# Covering the Helices and Loops of a DUF1990 Protein with a VHH

## The surface and the starting nanobody

The binder covers a mostly greasy patch of its target, a DUF1990 domain-containing protein from Mycobacteroides. Two helical stretches supply most of it: F146 to A157, rich in aromatic and aliphatic side chains, and K159 to R164, where K159, R163 and R164 add positive charge. Beside them lie F80 and V87 on strands and the loop residues G81, W82, L85 and A86.

Target sequence: MRPRALTYGPAGATCPGQHGWPATPSDLRRFEQTICLGRGDDIWRTAAHAVLHWEVKRRSGFRVAPDRPVSEGAEFLISFGWGRLAVHEPVRIVAVAATDTRRGFAYGTLPGHPVSGEEAFIVHRDDDGTVFLTLRSLTQPAPSGFWRTMFPALLLAQKVFRRRYLKSLLP

The binder is a nanobody of 116 residues, numbered sequentially along the chain.

Starting binder: QVQLQESGGGLVQAGGSLRLSCAASGNISGIDYMGWYRQAPGKEREFVAGIMDDDTLYADSVKGRFTISRDNAKNTVYLQMNSLKPEDTAVYYCAAFDLRGFELYWGQGTQVTVSS

Modelled complex:
């Protein structure tokens, strides 16, 4: 069975393994923000493990299935809401960073996702042992239909959730 | 079920101001987003401004002239429209969206007419 196509391109454009990332195509809204988590090996170890186990999303009110760490090419269903009308967000891991100074991943959207794009969560540390969480995203509206009409609401939801994401790994 | 009632529309000369209100009632506990949209005759409904918590978003055509705000105690959202132009003439619709319940609600609209 062939894997489903991502709804955007190019895959991995958020470059979680790199300190910088290339200029965004004109159709995609770019976002990047960094917060300091603290200093020390305990904070690094805890945050690095948490980010790779979806804790940014889970601590922000999302459910993620299956319950396992990220791995490149793996598919997950991110869900938000209650009852029969919960919002379901199918995604695929398009890049993983796993070095001594960077732990993180990017996921891209699959058909059925309310928006189209890529999102990355990156825990990284400097030479002095200071630990950071960086969010990156590339976002565009769904091609048509209800989700396209609601894109402004989804952008606002994104702003609210980005604040939750940034705070999710604070000790 | 959520009900939305717009008010505050009317006729105003170019350069003038209006303040629209949208009161939400009913089962409103799940409403996350509220926004304003507008539709001119013969055109598609377009986004004007939206609010969720304290975050706001504006269409480029109204940035700097319109301000959206929310009174959570009254479950009411407002659109302050300054420096109005004839091209702002439209029916203005309030929308509310429950992200968790995936429910979109619309008001009946209020007419804004800006004369030259």
């Amino acid at each position: 069975m062939r894997p489903r196509a991502l709804t955007y391109g190019p895959a991995g454009a958020t470059c979680p393994g790199q300190h910088g990332w290339p200029a965004t195509p004109s159709d995609l809204r770019r976002f990047e923000q960094t917060i300091c988590l603290g200093r020390g090996d305990d904070i690094w170890r805890t945050a690095a493990h948490a980010v790779l186990h979806w804790e940014v999303k889970r601590r922000s009110g999302f459910r993620v299935a299956p319950d396992r760490p990220v791995s490149e090419g793996a598919e997950f269903l991110i869900s938000f809401g209650w009852g029969r009308l919960a919002v379901h967000e199918p995604v695929r891991i398009v890049a993983v960073a796993a070095t001594d100074t960077r732990r993180g991943f990017a996921y891209g959207t699959l058909p059925g996702h309310p928006v189209s794009g890529e999102e990355a969560f990156i825990v990284h540390r400097d030479d002095d042992g200071t630990v950071f969480l960086t969010l990156r995203s590339l976002t565009q509206p769904a091609p048509s239909g209800f989700w396209r009409t609601m894109f402004p609401a989804l952008l606002l939801a994104q702003k609210v959730f980005r604040r939750r994401y940034l705070k999710s790994l604070l000790p | 079920q959520v009900q939305l009632q717009e008010s505050g529309g009317g006729l105003v000369q170019a350069g003038g101001s209006l303040r629209l209100s949208c009161a939400a009632s009913g089962n409103i506990s799940g409403i996350d987003y509220m926004g304003w949209y507008r539709q001119a005759p013969g055109k598609e409904r377009e986004f004007v401004a939206g609010i969720m918590d304290d975050d706001t978003l504006y269409a480029d055509s109204v940035k700097g002239r319109f301000t959206i705000s929310r009174d959570n105690a009254k479950n009411t959202v407002y659109l302050q429209m300054n420096s109005l132009k004839p091209e702002d003439t439209a029916v203005y619709y309030c929308a509310a969206f429950d992200l968790r319940g995936f429910e979109l609600y619309w008001g009946q609209g209020t007419q804004v007419t800006v004369s030259s």

In the starting model, binder Y33 in CDR1 and F97, F102 and L104 in CDR3 sit against the F146–L156 helix. CDR2 lies along L156 to R163, with D55 paired to R163. R100 covers F80, G81 and W82.

Structures and outcomes here are all computed: each verdict comes from a structure prediction model's interface score, not from a laboratory assay, so whether any of these designs binds is unknown.

## CDR2 and CDR3 across the helical face

This round pairs D53E in CDR2 with F102A in CDR3. Together they are predicted to be advantageous, and both enter the current lead. D53 rests on V160; E53 keeps that contact and adds salt bridges with R163 and R164, probably because its longer acid reaches further. F102 lies against F146 and W147, while A102 makes only loose contact there and near L85 and V87. Binder F97 now also meets W147. The two effects cannot be separated.

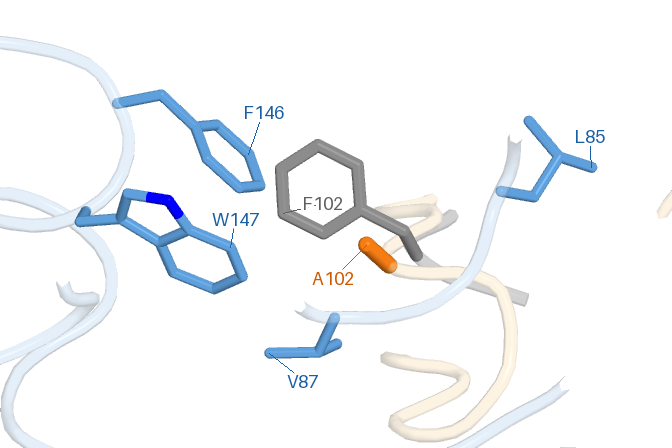
F102A in CDR3, with the old side chain in gray, the new one in orange and target residues L85, V87, F146 and W147 in blue. Throughout, dashed lines are the polar contacts of just the one model drawn; the text goes by what most predictions agree on, which may be fewer bonds.

The next round makes one replacement, L99->S in CDR3. It is predicted to be severely damaging, and L99 stays. In the current lead, L99 nestles against F80 and A157. With S99 the model no longer settles on a reliable placement, so there are no new contacts to read. A plausible reason is that a small polar side chain cannot replace leucine's greasy surface between two apolar target residues.

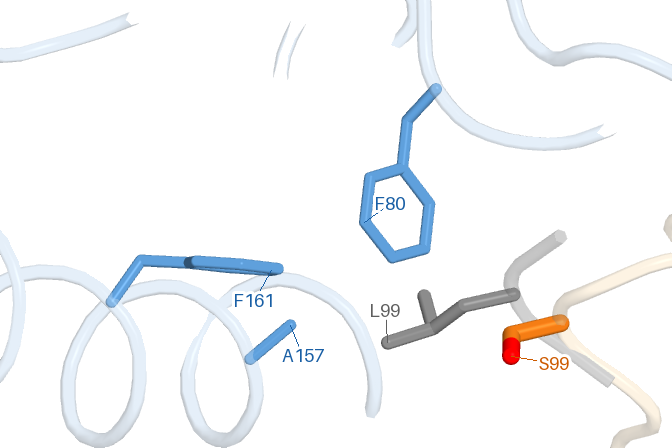
L99S in CDR3, beside target residues F80, A157 and F161.

Here G50->N, at the start of CDR2, is joined by L99->Y. The pair is much less likely to bind, by the model, and neither is kept. G50 merely comes near L156, whereas L99 is in firm contact with F80 and A157. The complex again loses its dependable placement. Both replacements add bulk and polarity, which may be hard to fit in, but the round cannot say which one does the harm.

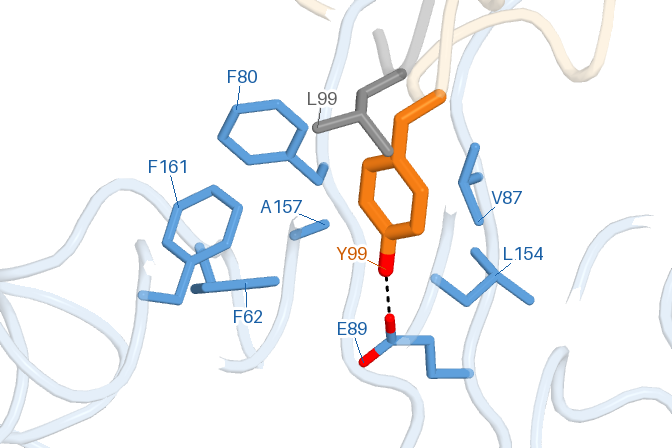
L99Y in CDR3, with target residues F62, F80, V87, E89, L154, A157 and F161.

## The basic end of the helix, under CDR2

D55->F in CDR2 is tested alone. It is predicted to be advantageous and joins the current lead. D55 touches K159 and forms a salt bridge with R163. F55 instead lies over K159, V160 and R163, while the neighboring binder residue D54 takes up a salt bridge with R163. The likely gain is hydrophobic cover for V160 and the carbon chains of the basic residues, without giving up a charge pair with R163.

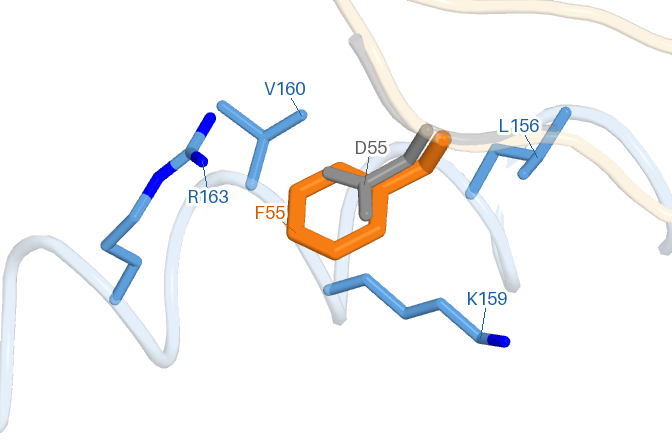
D55F in CDR2, over target residues L156, K159, V160 and R163.

Three replacements arrive together: G50->Y and I51->L in CDR2, and R100->Y in CDR3. The set is predicted to be severely damaging, and the current lead is unchanged. Before it, G50 and I51 only come near L156, and R100 lies on F80. Afterward no trustworthy placement remains. The large ring at position 50 may crowd the helix, but nothing here isolates it from the other two.

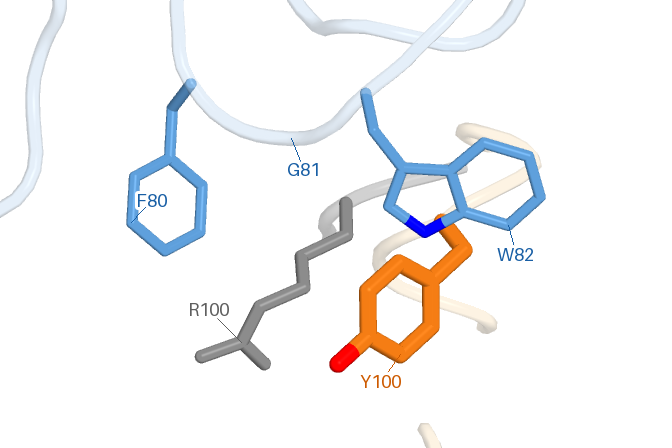
R100Y in CDR3, laid onto the earlier design's pose, near target residues F80, G81 and W82.

L57->N, at the far end of CDR2, is predicted to be tolerated, with essentially no change; the current lead keeps L57. Leucine sits against P152, L155 and L156. N57 holds on to L156 and makes a hydrogen bond to the backbone of P152. That polar contact may roughly compensate for the lost hydrophobic cover.

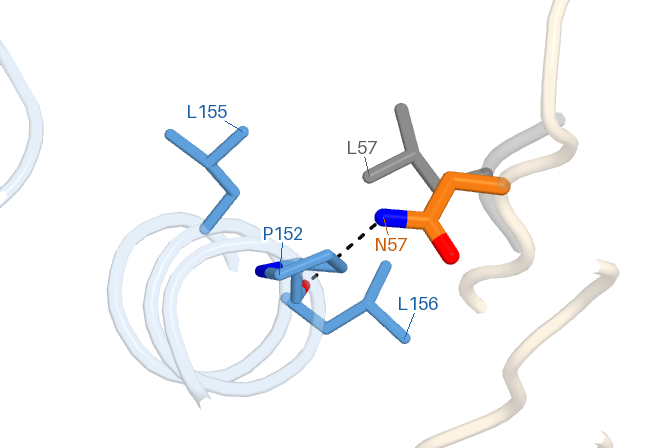
L57N in CDR2, beside target residues P152, L155 and L156.

The pair F55->V and L99->I is predicted to be severely damaging, and both original residues stay. V55 still meets K159 and V160 and gains L156, but loses R163. I99 keeps F80 and loses F161. Both new side chains remain hydrophobic, so greasiness alone is evidently not enough; valine's smaller surface may be part of the problem. The surviving contacts do not fully explain so large a drop.

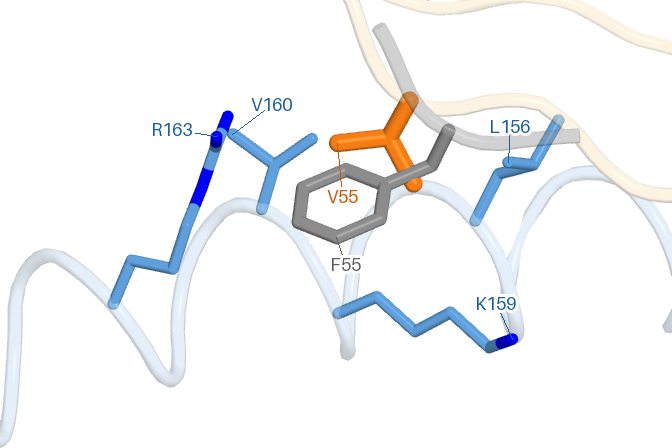
F55V in CDR2, with target residues L156, K159, V160 and R163.

## CDR3 between the loop and the F146 helix

In CDR3, G101->R is combined with L104->A. The pair is predicted to be advantageous, and both are carried forward. G101 only skirts L85, while R101 lies against it, presumably through the carbon part of its long side chain. A104 still touches F146 and M150, as L104 does. Elsewhere, the side chain of binder Y37 gains a hydrogen bond to the backbone of T149. Credit belongs to the pair, not to either replacement.

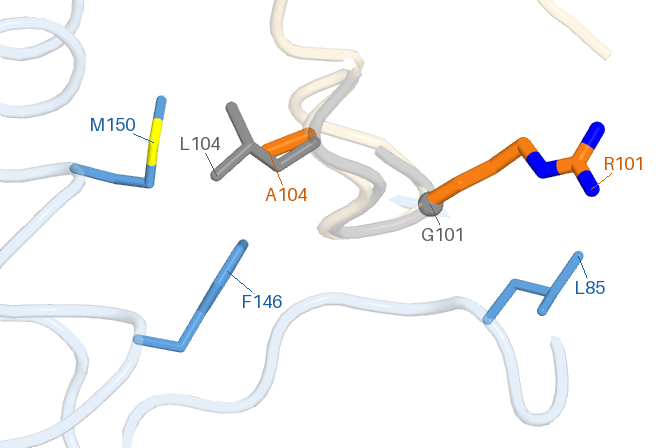
L104A and G101R in CDR3, with target residues L85, F146 and M150.

L99->Y returns, now alongside A104->G. The combination is much less likely to bind, by the model, and is dropped. Y99 actually reaches more of the target: F80, V87, L154 and F161, plus a hydrogen bond to E89. G104, however, has no lasting contact, where A104 meets F146 and M150. Glycine lacks a side chain to fill that spot, which may contribute, though the role of Y99 remains unresolved.

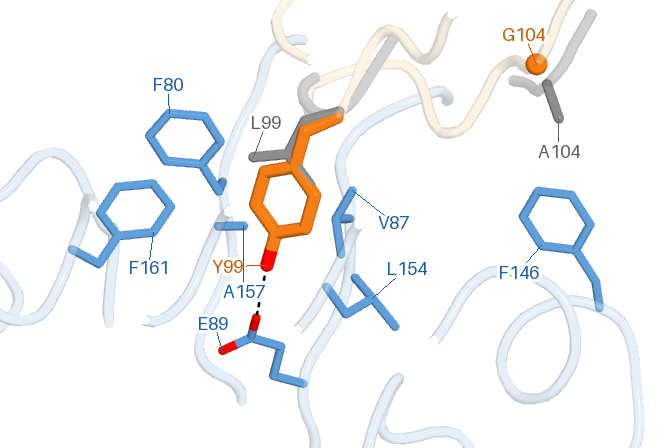
L99Y and A104G in CDR3, with target residues F80, V87, E89, F146, L154, A157 and F161.

Y33->H in CDR1 and A102->L in CDR3 come next. They are predicted to be severely damaging together, so Y33 and A102 remain. H33 still meets A153 and L156, and L102 still meets W147. The changes appear around them: L99 loses F80 and F161, and F97 trades W147 for A153. Leucine's extra bulk may disturb CDR3, but histidine could equally be involved.

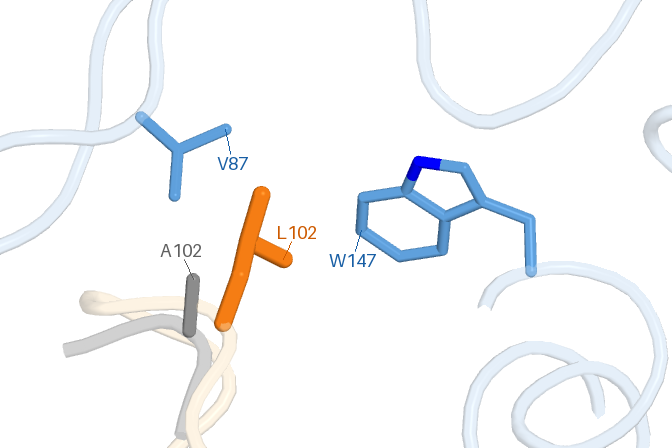
A102L in CDR3, near target residues V87 and W147.

## CDR1 and CDR2 over M150 to V160

Y33->L and M52->F are tried as a pair. The result is predicted to be severely damaging, and neither is adopted. Position 33 keeps A153 and L156, and position 52 keeps L156, A157 and V160. The visible losses are in CDR3, where L99 leaves F161 and A104 leaves M150. Those shifts explain the result only in part, and the two replacements cannot be told apart.

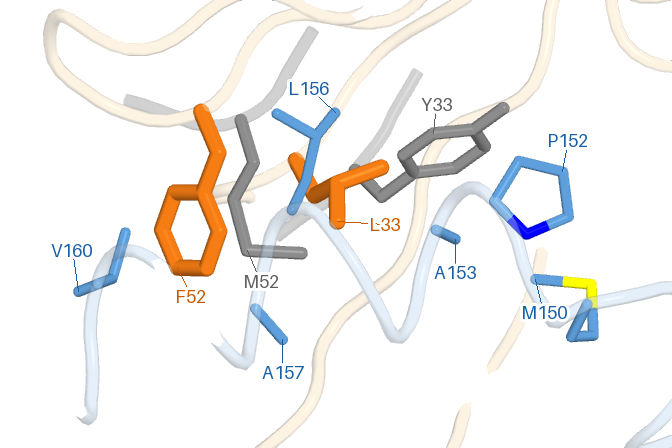
M52F in CDR2 and Y33L in CDR1, with target residues M150, P152, A153, L156, A157 and V160.

This round changes I51->L and E53->Q in CDR2 and E103->V in CDR3. The set is predicted to be advantageous, and all three enter the current lead. L51 stays near L156 much as I51 does. Q53 keeps V160 but gives up the salt bridges with R163 and R164. V103 has no lasting target contact, while E103 only grazes F146. Removing a charge beside that apolar ring may help, but the contacts do not show where the gain arises.

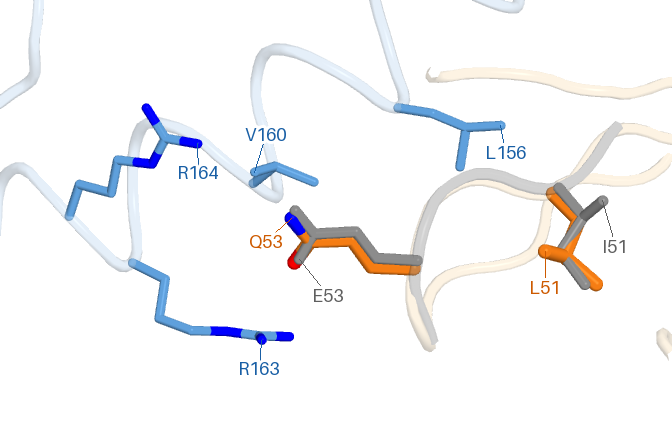
E53Q and I51L in CDR2, with target residues L156, V160, R163 and R164.

F55->N in CDR2 is paired with A102->F in CDR3. Together they are predicted to be severely damaging, and F55 and A102 stay. N55 retains only K159, losing V160 and R163, as might be expected of a smaller, polar side chain. F102 gains F146 while keeping W147. Yet Y33 loses M150, Y37 loses its hydrogen bond to T149, and L99 loses F80. The local gain at 102 comes with wider losses.

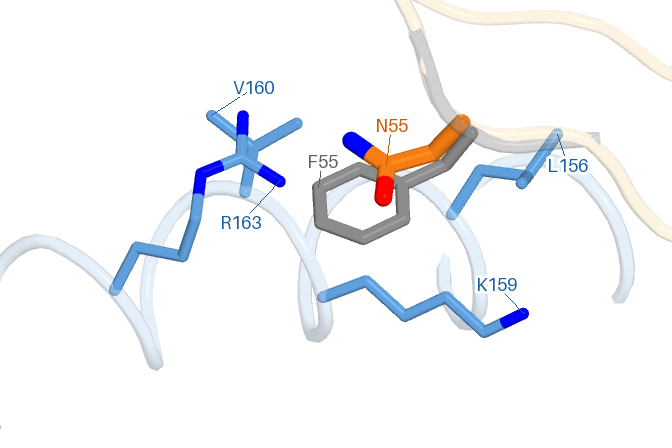
F55N in CDR2, beside target residues L156, K159, V160 and R163.

Y33->R in CDR1 and L51->F in CDR2 form the next pair. They are much less likely to bind, by the model, and the current lead stands. Y33 lies against M150, A153 and L156, while L51 only approaches L156. With both replaced, the predicted complex has no reliable arrangement. Arginine would bring a positive charge to an apolar part of the helix, a probable handicap, although F51 may share the blame.

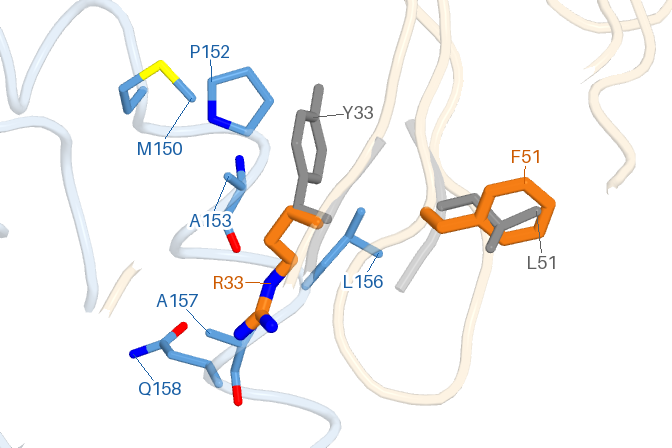
Y33R in CDR1 and L51F in CDR2, laid onto the earlier design's pose, with target residues M150, P152, A153, L156, A157 and Q158.

## R163, the F80–W82 edge and the helix beside them

D54->Q in CDR2 accompanies R100->V in CDR3. The pair is predicted to be damaging, plainly though not drastically, and is not kept. D54 forms a salt bridge with R163; uncharged Q54 cannot, and only brushes against it. V100 still covers F80, G81 and W82. F97 gains A153, while L99 loses F80. The lost charge pair is a reasonable suspect, but R100->V is not cleared.

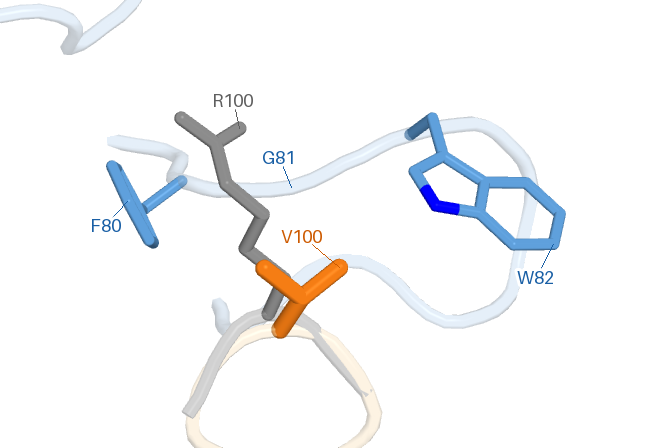
R100V in CDR3, over target residues F80, G81 and W82.

Three replacements are made at once: G50->P, D54->E and R100->K. They are predicted to be severely damaging, and all three original residues stay. The model finds no dependable placement, so the fate of the D54 salt bridge and of R100's contacts with F80, G81 and W82 cannot be read. Since positions 54 and 100 keep their charges, rigid proline at position 50 is a natural suspect, though an untested one.

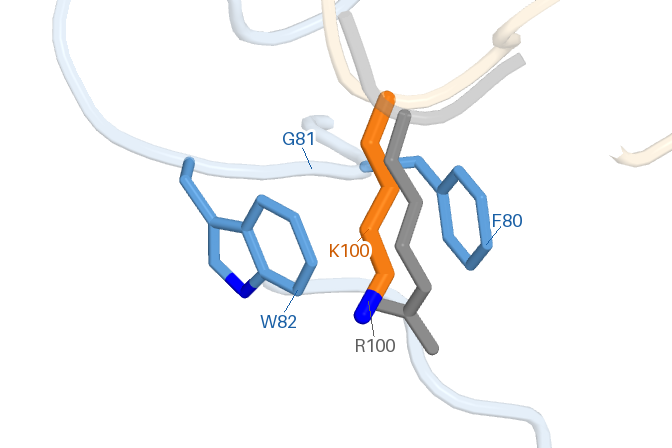
R100K in CDR3, laid onto the earlier design's pose, near target residues F80, G81 and W82.

F55->S in CDR2 meets F97->W in CDR3. The pair is predicted to be tolerated, with no meaningful change, so the current lead retains both phenylalanines. S55 hydrogen-bonds to R163 but loses K159 and V160. W97 gives up F146, keeps W147 and M150, and adds A153, L154 and A157. A102 gains a backbone-to-backbone hydrogen bond with L85, while R100 loses W82. Tryptophan's larger aromatic surface may offset what serine gives up.

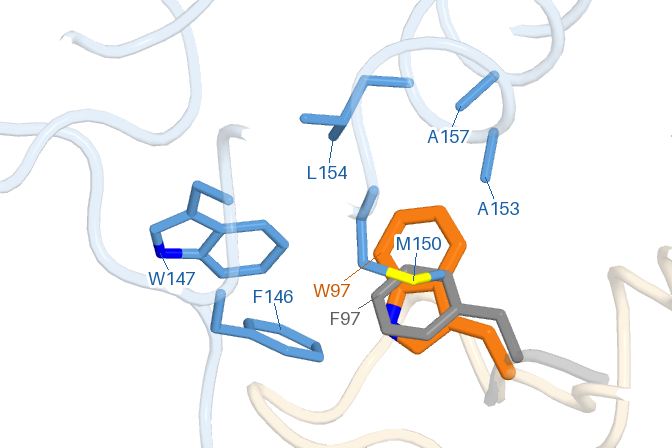
F97W in CDR3, with target residues F146, W147, M150, A153, L154 and A157.

## The best design and what this surface asks for

The best design is the lead that came out of the round with I51->L, E53->Q and E103->V. It also carries D55->F, F102->A, G101->R and L104->A, and it is predicted to be far better than the starting nanobody.

Best binder: QVQLQESGGGLVQAGGSLRLSCAASGNISGIDYMGWYRQAPGKEREFVAGLMQDFTLYADSVKGRFTISRDNAKNTVYLQMNSLKPEDTAVYYCAAFDLRRAVAYWGQGTQVTVSS

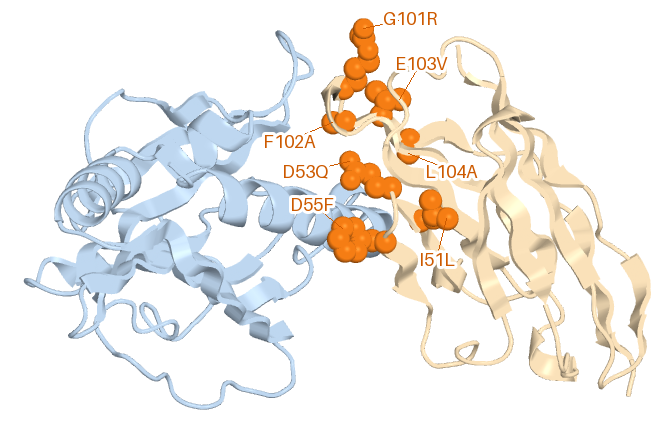
The whole complex, target in pale blue and binder in pale orange, with side chains that differ from the start shown as orange spheres.

The predictions favor a hydrophobic core with a few well-placed polar contacts. Position 99 is the clearest demand: leucine suits F80 and F161, serine alone is predicted to be ruinous, and tyrosine and isoleucine appear only in failing combinations. Position 33 favors tyrosine against M150, A153 and L156; histidine, leucine and arginine all fare badly, though always with a partner replacement.

Along the basic end of the helix, phenylalanine at 55 is the best-supported choice, improving on aspartate by itself. Valine and asparagine there belong to losing pairs, while serine is tolerated alongside W97. An aspartate at 54 looks worth keeping for R163. At 53, contact with V160 persists whether the residue is acidic or neutral, so a salt bridge there seems optional.

In CDR3, position 97 wants a large aromatic, and alanine works at 102 and 104, where larger or smaller substitutes tried later come in losing combinations. Arginine at 100 remains the safer choice over F80 to W82, and arginine at 101 can cover L85. Position 57 accepts either leucine or asparagine.

The predictions advise against adding side chains at G50, since asparagine, tyrosine and proline all accompany a lost placement, although never alone. They also caution against counting contacts: several losing designs gain some. Testing the paired replacements singly would settle most of the remaining doubts.